# Side-chain replacements in a nanobody against an archaeal nucleotidyltransferase domain protein

The target is a polymerase beta nucleotidyltransferase domain-containing protein from Euryarchaeota.

Target sequence: MDKKRVLESIGFILDGFDEIDLAYVFGSFLKRDDFHDIDLAIHLCREKSPYERFKFSGKVARDLEEGVEPRMEFDVRILNYAPVYFQYEVISNGIVVLERDQENRIDFEAHLISEYLDLKHMYDRLDRAFLARA

Starting nanobody, numbered sequentially rather than by an antibody scheme: EVQLLESGGGEVQPGGSLRLSCAASGSISSTKYLSWYRQAPGKQREWVSTINRNGNTFYAESVKGRFTISRDNAKNTLYLQMSSLRAEDTAVYYCARSEGGSWRRPSGVDYWGQGTLVTVKP

This is the structural model for those sequences.
């Protein structure tokens, strides 16, 4: 399997969805040869209701399964509504397969890292306080 | 009701060039995927190239670097510029419209043209 060509086809297919302005592939596809599905995180340029999110993710997954050679299953997640810890994992370990505006991606990632670190500091303080009572 | 008509096929020497055209009966500006396929005698119809709504292109490995797909939305026309032609490129070439993600397989094509024959002489 030519993983570079698979990543190019993913980007080509995602480009066809105007709502997607940024996307990452992450997970086992990047690390192993024995994967069975591809983890994809997409960032949307406009809001969607929970029902719209479900329908949209399904449509994206179907288009990818049909257009990517060889045929593979996709686990498509919308980054906008995911927990900060998940978003951080994606930008830290993933590969960008679509970005419509590089400056917007850089700004998104910088803001996210700052938010993640603020949350980490808060949880670290709570953990220390809990352990100090022992 | 959507019609696609290919033209520009013919005979050519190895190493030669041809430009295929596909005229659509309606607007192609909103069409998500426009493709070329080909079918050699006795073989299955195979995908050659696709261009999406934004003008981005994707090619089969066998034609990458030799063929160029393009679209002219104002003229409702899809093109395939073929160069460095080889005997194995001999086939009937079809243009295709796909509204969904199945553009890479014949079963996912919504509308086919009638085809134009390209023959590369031995």
């Amino acid at each position: 399997m030519d993983k570079k060509r698979v990543l190019e086809s993913i980007g080509f297919i995602l480009d066809g969805f105007d709502e997607i302005d940024l996307a990452y592939v992450f997970g086992s596809f990047l690390k192993r040869d024995d994967f069975h599905d591809i983890d994809l995180a997409i960032h949307l340029c406009r809001e969607k209701s929970p029902y719209e999110r479900f329908k949209f993710s399904g449509k994206v997954a179907r288009d990818l399964e049909e257009g990517v050679e060889p045929r593979m299953e996709f686990d498509v997640r919308i980054l906008n509504y995911a927990p900060v810890y998940f978003q951080y994992e994606v930008i830290s370990n993933g590969i960008v397969v679509l970005e419509r505006d590089q400056e917007n991606r850089i700004d998104f990632e910088a803001h996210l890292i700052s938010e993640y670190l603020d949350l980490k500091h808060m949880y670290d303080r709570l953990d220390r306080a809990f352990l100090a009572r022992a | 009701e959507v019609q696609l008509l290919e033209s520009g096929g013919g005979e050519v020497q190895p190493g030669g060039s041809l430009r295929l055209s596909c005229a659509a009966s309606g607007s192609i500006s909103s069409t998500k995927y426009l493709s070329w396929y080909r079918q050699a005698p006795g073989k299955q119809r195979e995908w050659v190239s696709t261009i999406n709504r934004n003008g981005n292109t994707f090619y089969a490995e066998s034609v990458k670097g030799r063929f160029t797909i393009s679209r002219d939305n104002a003229k409702n026309t899809l093109y395939l510029q073929m160069s460095s032609l080889r005997a194995e490129d001999t086939a009937v070439y079809y243009c295709a419209r796909s509204e969904g993600g199945s553009w890479r397989r014949p079963s996912g094509v919504d509308y086919w043209g009638q085809g134009t024959l390209v023959t590369v002489k031995p």

All structures and binding effects described here come from computational prediction, not from laboratory measurement.

## 1. Gly101→Ala

Is Gly101→Ala an improvement or a regression in binding over the starting design?

Prediction: An improvement. In CDR3, Gly101 makes a backbone hydrogen bond to target Asp63. Alanine packs against that residue instead, and binder Arg53 gains a hydrogen bond to the backbone of target Gly16. A methyl group plausibly fills a small gap beside the target helix. This variant becomes the parent, the design on which further replacements are made.

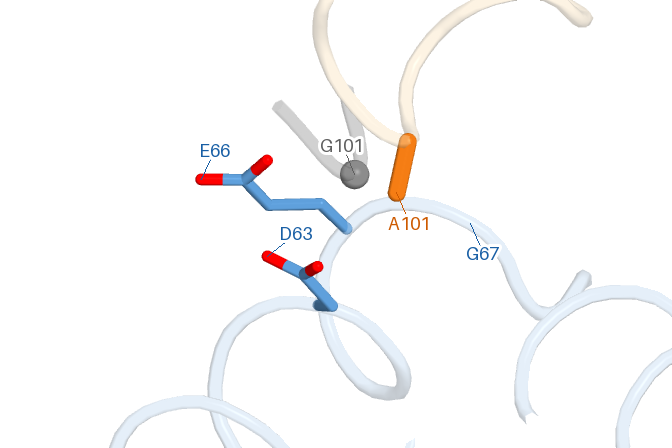
Gly101→Ala, with the old residue gray, the new one orange, and target Asp63, Glu66 and Gly67 blue. Throughout, dashed lines are the polar contacts of just the one model drawn; only those that persist from model to model count as bonds in the text.

## 2. Tyr33→Phe

What does Tyr33→Phe do to affinity for the target?

Prediction: It reduces it. Either ring at this CDR1 position rests against target Phe12, so the contacts do not explain the loss. The tyrosine hydroxyl appears to contribute something beyond that packing, and Tyr33 stays.

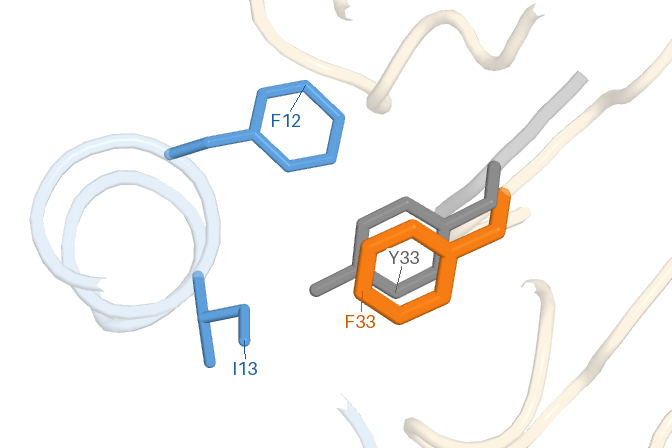
Tyr33→Phe beside target Phe12 and Ile13.

## 3. Arg104→Met

In which direction does Arg104→Met push binding?

Prediction: Nowhere much. Arg104 in CDR3 lies against target Glu69, with its positive charge near that of target Arg5. Methionine keeps the Glu69 contact and removes the charge. Relieving this possible repulsion seems insufficient by itself, and the parent is kept.

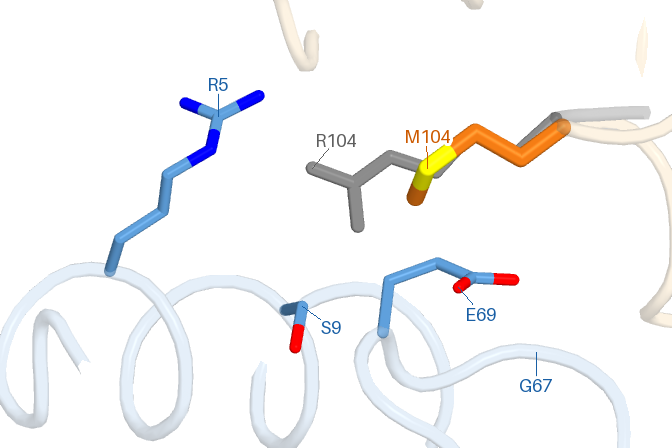
Arg104→Met with target Arg5, Ser9, Gly67 and Glu69.

## 4. Asn54→His/Arg104→Gln

Does Asn54→His/Arg104→Gln help or hurt binding?

Prediction: Neither. In CDR2, histidine preserves the hydrogen bonds of Asn54 to the backbone and side chain of target Asp15, adding packing there and a hydrogen bond to target Asp18. Gln104 leaves target Glu69 and bonds to the backbone of target Gly67. The new contacts bring no net gain, though opposing effects could be cancelling. Neither replacement is adopted.

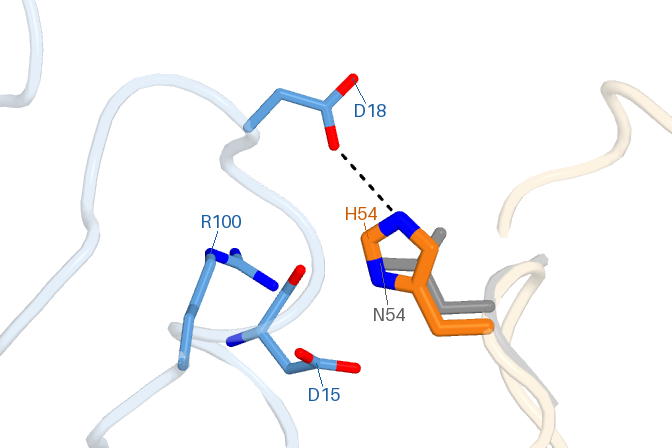
Asn54→His with target Asp15, Asp18 and Arg100.

## 5. Ile51→Leu

Might the Ile51→Leu variant be expected to bind more poorly?

Prediction: No; binding should be similar. Both isomers at this CDR2 position only graze target Phe12, so rearranging the hydrocarbon branch probably changes little at the interface. The parent keeps Ile51.

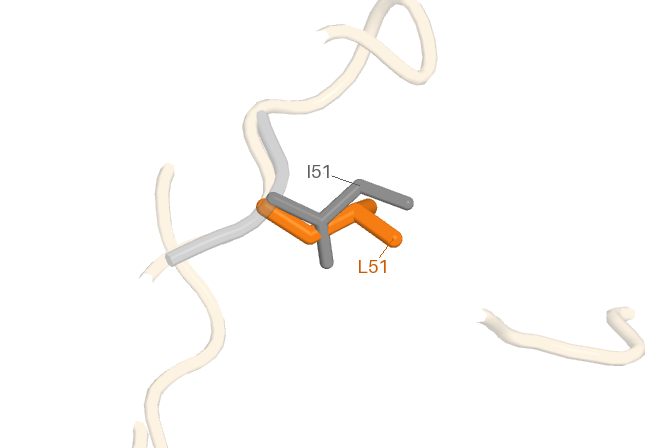
Ile51→Leu, with no target residue near enough to be drawn.

## 6. Trp103→Pro

For binding, is Trp103→Pro a step forward or back from the parent?

Prediction: A large step back. Trp103 in CDR3 packs against target Phe12, whereas the proline variant cannot be placed reliably on the target. Proline removes a broad aromatic surface and restricts the loop backbone, and either could be responsible. Trp103 stays.

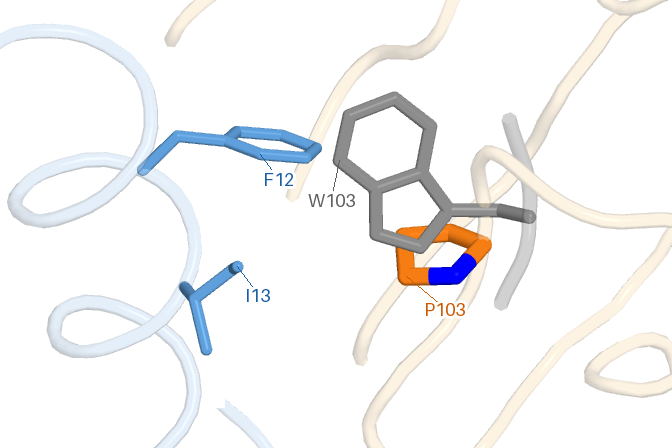
Trp103→Pro beside target Phe12 and Ile13.

## 7. Tyr33→Met/Thr57→Val

What happens to affinity with Tyr33→Met/Thr57→Val?

Prediction: It falls. Met33 still meets target Phe12, while CDR2 position 57 hardly reaches that ring as either threonine or valine. Binder Ala101 and Trp103 even gain packing on target Glu66 and Ile13, respectively. Losing tyrosine is a plausible cause, given the Phe33 result, but the valine's effect is not isolated. The pair is dropped.

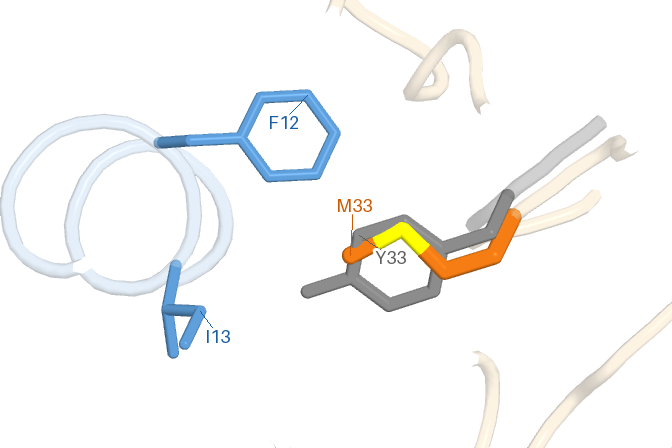
Tyr33→Met beside target Phe12 and Ile13.

## 8. Phe58→Tyr

Which way does Phe58→Tyr move binding?

Prediction: Downward. Phe58 in CDR2 lies along a target helix, against Arg5, Glu8, Ser9 and Phe12. Tyrosine adds a hydrogen bond to the Arg5 backbone but loses the packing on Glu8. Accommodating the hydroxyl may shift a well-seated ring, and Phe58 is retained.

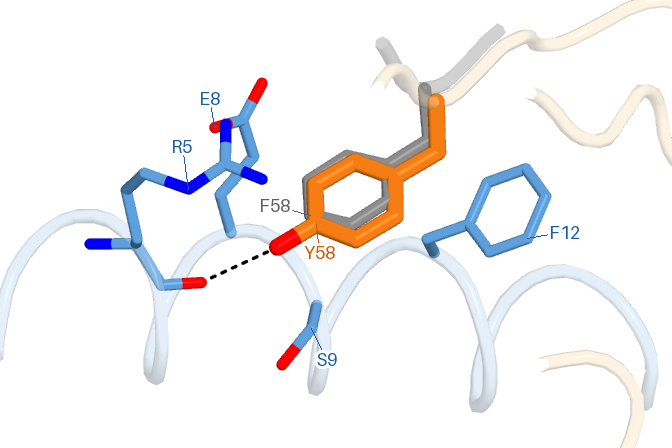
Phe58→Tyr with target Arg5, Glu8, Ser9 and Phe12.

## 9. Ile51→Val/Asn54→Asp

Is binding helped or hurt by Ile51→Val/Asn54→Asp?

Prediction: Badly hurt. No dependable bound arrangement emerges. Ile51 has only marginal contact with the target, but Asn54 hydrogen-bonds to target Asp15. Aspartate lacks the amide's donor group and would bring negative charge near target Asp15 and Asp18. That is a likely explanation, although valine may contribute. The parent stands.

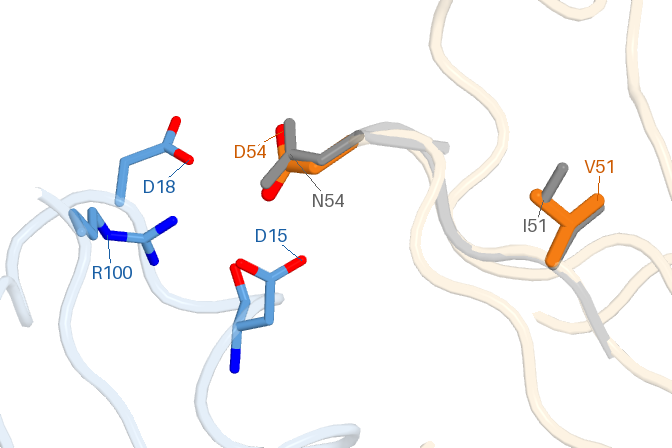
Ile51→Val/Asn54→Asp laid onto the parent's pose, with target Asp15, Asp18 and Arg100.

## 10. Phe58→Asp

Should we expect weaker binding from Phe58→Asp?

Prediction: Yes, much weaker. Aspartate forms a salt bridge with target Arg5 but gives up all the ring's packing. In the binder framework, Glu61 stops packing on target Arg5, and Lys64 loses its salt bridge to target Glu8. A charge pair seems a poor substitute for broad coverage of the helix, so Phe58 stays.

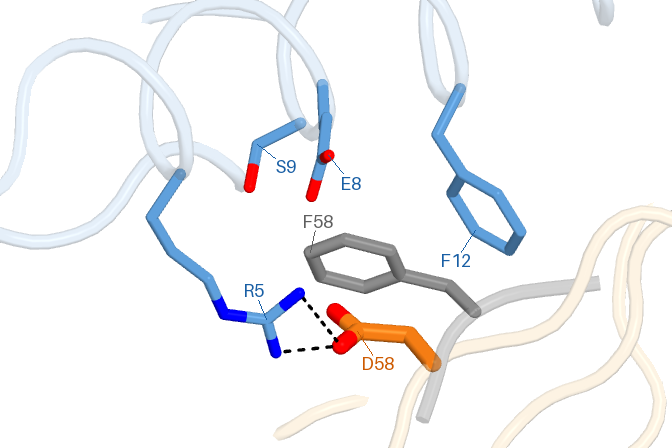
Phe58→Asp with target Arg5, Glu8, Ser9 and Phe12.

## 11. Thr57→Trp/Phe58→Gln

Does Thr57→Trp/Phe58→Gln mark an improvement or a regression in binding?

Prediction: A large regression. Despite its size, Trp57 only brushes target Phe12. Gln58 hydrogen-bonds to target Ser9, but its packing shrinks to Phe12. Binder Arg53 loses its bond to target Gly16, while binder Tyr59 and Glu61 lose a backbone hydrogen bond and packing, respectively, with target Arg5. This fits a need for phenylalanine at 58, without clearing Trp57. Both replacements are discarded.

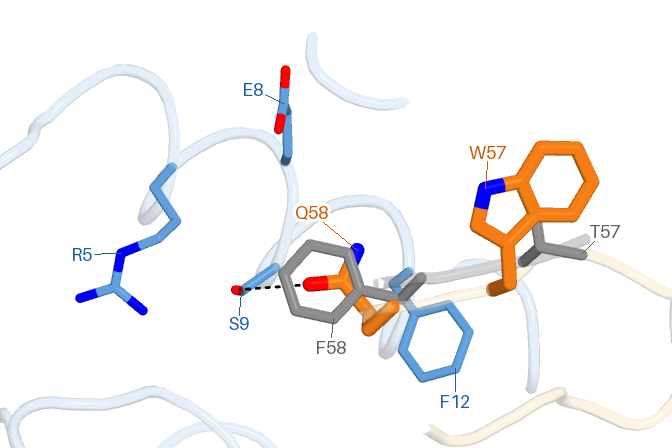
Thr57→Trp/Phe58→Gln with target Arg5, Glu8, Ser9 and Phe12.

## 12. Ala101→Tyr

How does Ala101→Tyr affect affinity?

Prediction: It reduces it sharply. Alanine fits against target Asp63, but with tyrosine the complex has no trustworthy geometry. Taken with the glycine comparison, this suggests room for a methyl group but not a large ring. Ala101 remains.

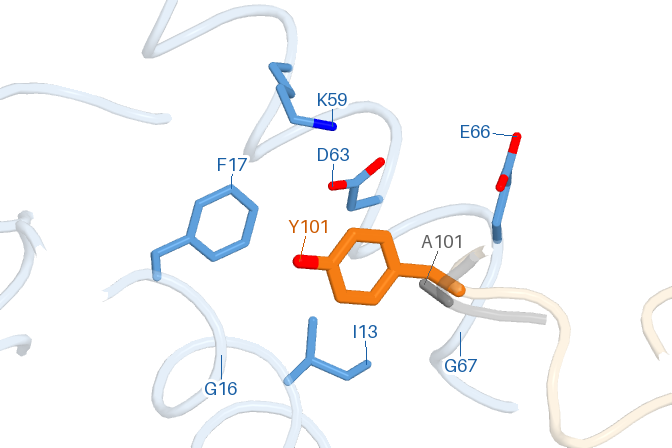
Ala101→Tyr among target residues including Phe17, Lys59, Asp63 and Glu66.

## 13. Arg104→Asn

Where does Arg104→Asn push binding?

Prediction: Upward. Asparagine removes the positive charge near target Arg5 and trades packing on target Glu69 for a hydrogen bond to the target's Gly67 backbone. Binder Asn54, Ala101 and Trp103 gain packing on target Asp15, Glu66 and Ile13, respectively.

Methionine also removes the charge, and glutamine, alongside His54, makes the same bond, yet neither variant advances. Perhaps the shorter amide lets CDR3 settle closer. This variant is the new parent.

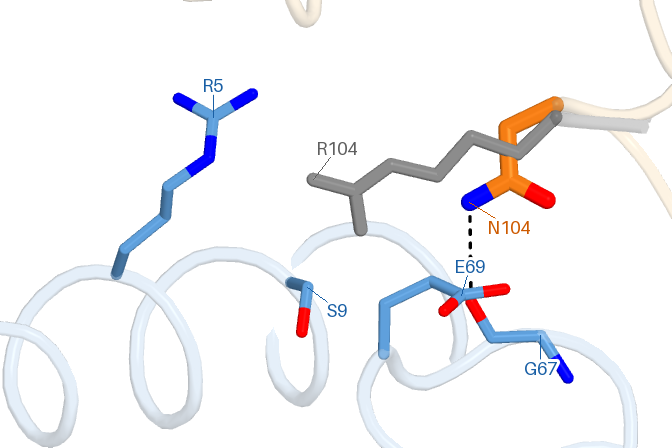
Arg104→Asn with target Arg5, Ser9, Gly67 and Glu69.

## 14. Lys32→Arg/Asn56→Ala

Does Lys32→Arg/Asn56→Ala help or hurt binding?

Prediction: It helps. In CDR1, arginine keeps lysine's salt bridge to target Asp63 without the close approach to the positive target Lys59. In CDR2, Ala56 still touches target Phe12 and replaces a hydrogen bond to target Asp15 with packing. Binder Asn54 loses its packing on Asp15 and its bond to that side chain, bonding to target Asp18 instead.

Less repulsion or a snugger CDR2 could account for the gain. Their contributions cannot be separated, and both replacements enter the parent.

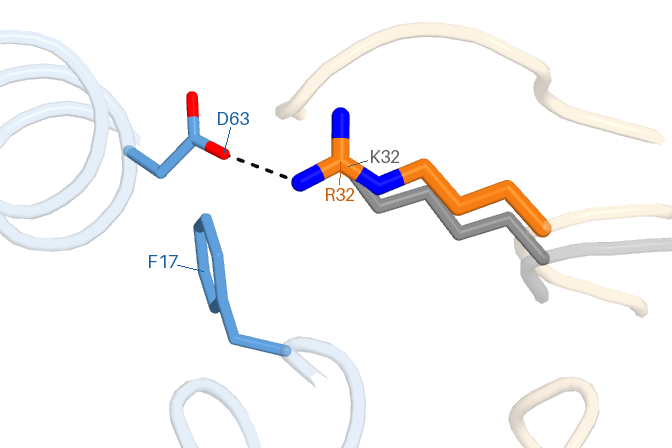
Lys32→Arg beside target Phe17 and Asp63.

## 15. Asn52→Trp/Ala101→Arg

Might the Asn52→Trp/Ala101→Arg variant bind more poorly?

Prediction: Yes, far more poorly. Its position on the target is unresolved. In the parent, Asn52 of CDR2 touches target Phe12 and hydrogen-bonds to target Asp15, while Ala101 sits against target Asp63 and Glu66. Either bulky replacement could crowd a close-fitting site, and neither is kept.

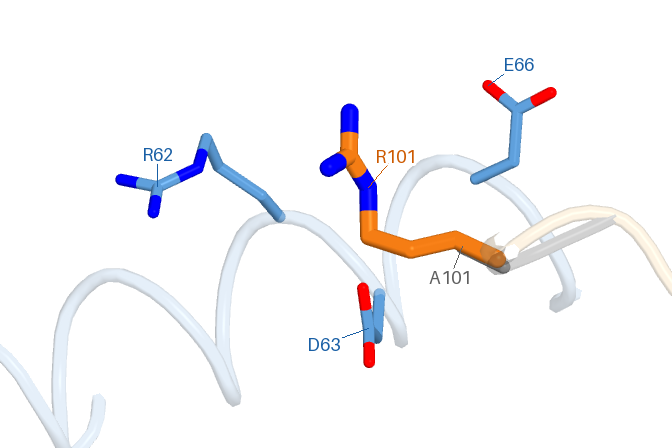
Ala101→Arg laid onto the parent's pose, with target Arg62, Asp63 and Glu66.

## 16. Arg32→Leu/Arg53→Ala

Is Arg32→Leu/Arg53→Ala an advance or a setback for binding?

Prediction: A severe setback. No convincing complex is found. The replacements remove the side chains that form a salt bridge to target Asp63 and, from CDR2, a hydrogen bond to the backbone of target Gly16. Positive charge probably suits this acidic region, though either arginine could matter more. Both arginines stay.

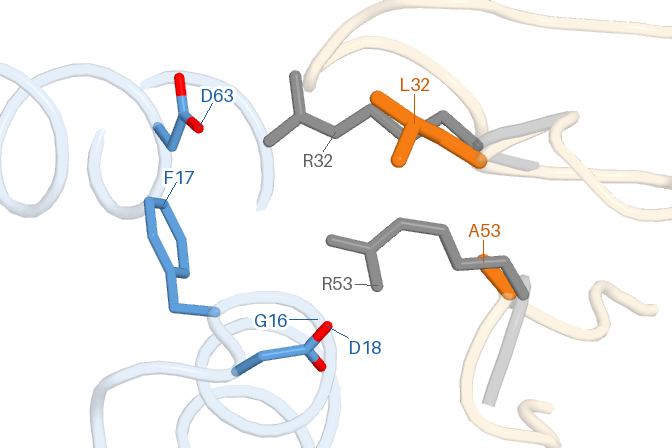
Arg32→Leu/Arg53→Ala laid onto the parent's pose, with target Gly16, Phe17, Asp18 and Asp63.

## 17. Ala56→Trp/Phe58→Ala

What does Ala56→Trp/Phe58→Ala do to affinity?

Prediction: It lowers it greatly. Trp56 extends its packing beyond target Phe12 and Asp15 to Gly11 and Leu98, and binder Arg53, Trp103 and Arg105 also gain contacts. Ala58, however, reaches only target Phe12, and binder Tyr59, Glu61 and Lys64 lose interactions with target Arg5 or Glu8. The gains apparently cannot replace the Phe58 ring, though Trp56 may carry its own cost. The parent is unchanged.

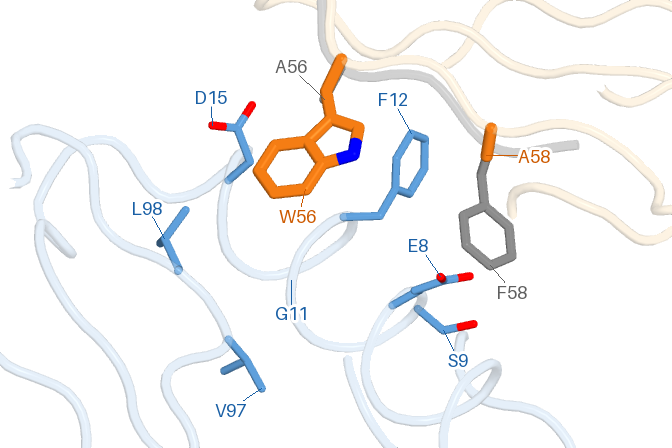
Ala56→Trp/Phe58→Ala with target residues including Glu8, Gly11, Phe12, Asp15 and Leu98.

## What this target wants from a binder

The best design carries Lys32→Arg/Asn56→Ala/Gly101→Ala/Arg104→Asn. It is predicted to bind far better than the starting nanobody, through a confidently modelled interface.

Final sequence: EVQLLESGGGEVQPGGSLRLSCAASGSISSTRYLSWYRQAPGKQREWVSTINRNGATFYAESVKGRFTISRDNAKNTLYLQMSSLRAEDTAVYYCARSEGASWNRPSGVDYWGQGTLVTVKP

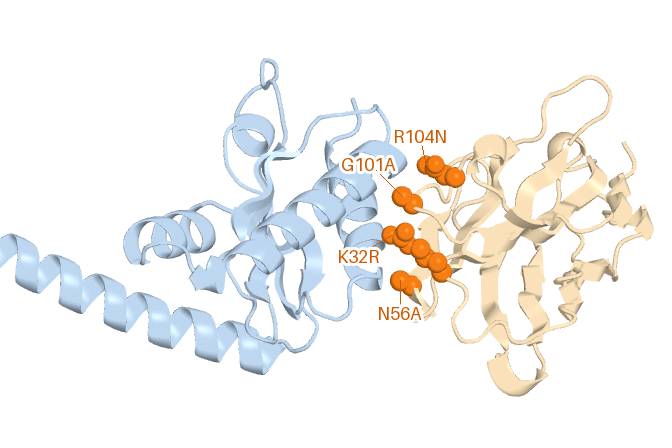
The final complex, with the target pale blue, the binder pale orange and the side chains that differ from the start as orange spheres.

The predictions favor surrounding target Phe12 with the binder's aromatic Tyr33, Phe58 and Trp103, supported by the smaller Thr50, Asn52 and Ala56. The evidence is clearest for Phe58, where even an added hydroxyl is unfavorable.

Around that center, they favor hydrogen-bond donors and positive charge facing the target's acidic surface: binder Asn52 and Asn54 by target Asp15 and Asp18, Arg53 by the target's Gly16 backbone, and Arg32 and Arg105 paired with target Asp63 and Glu66. In CDR3, they prefer a small alanine at 101 and a short, neutral asparagine at 104.

They argue against bulk at binder position 101, proline at 103, and replacing Tyr33 or Phe58. Less directly, paired replacements warn against an acid at 54 and against removing the arginines at 32 and 53 together. Extra contacts alone do not guarantee better predicted binding.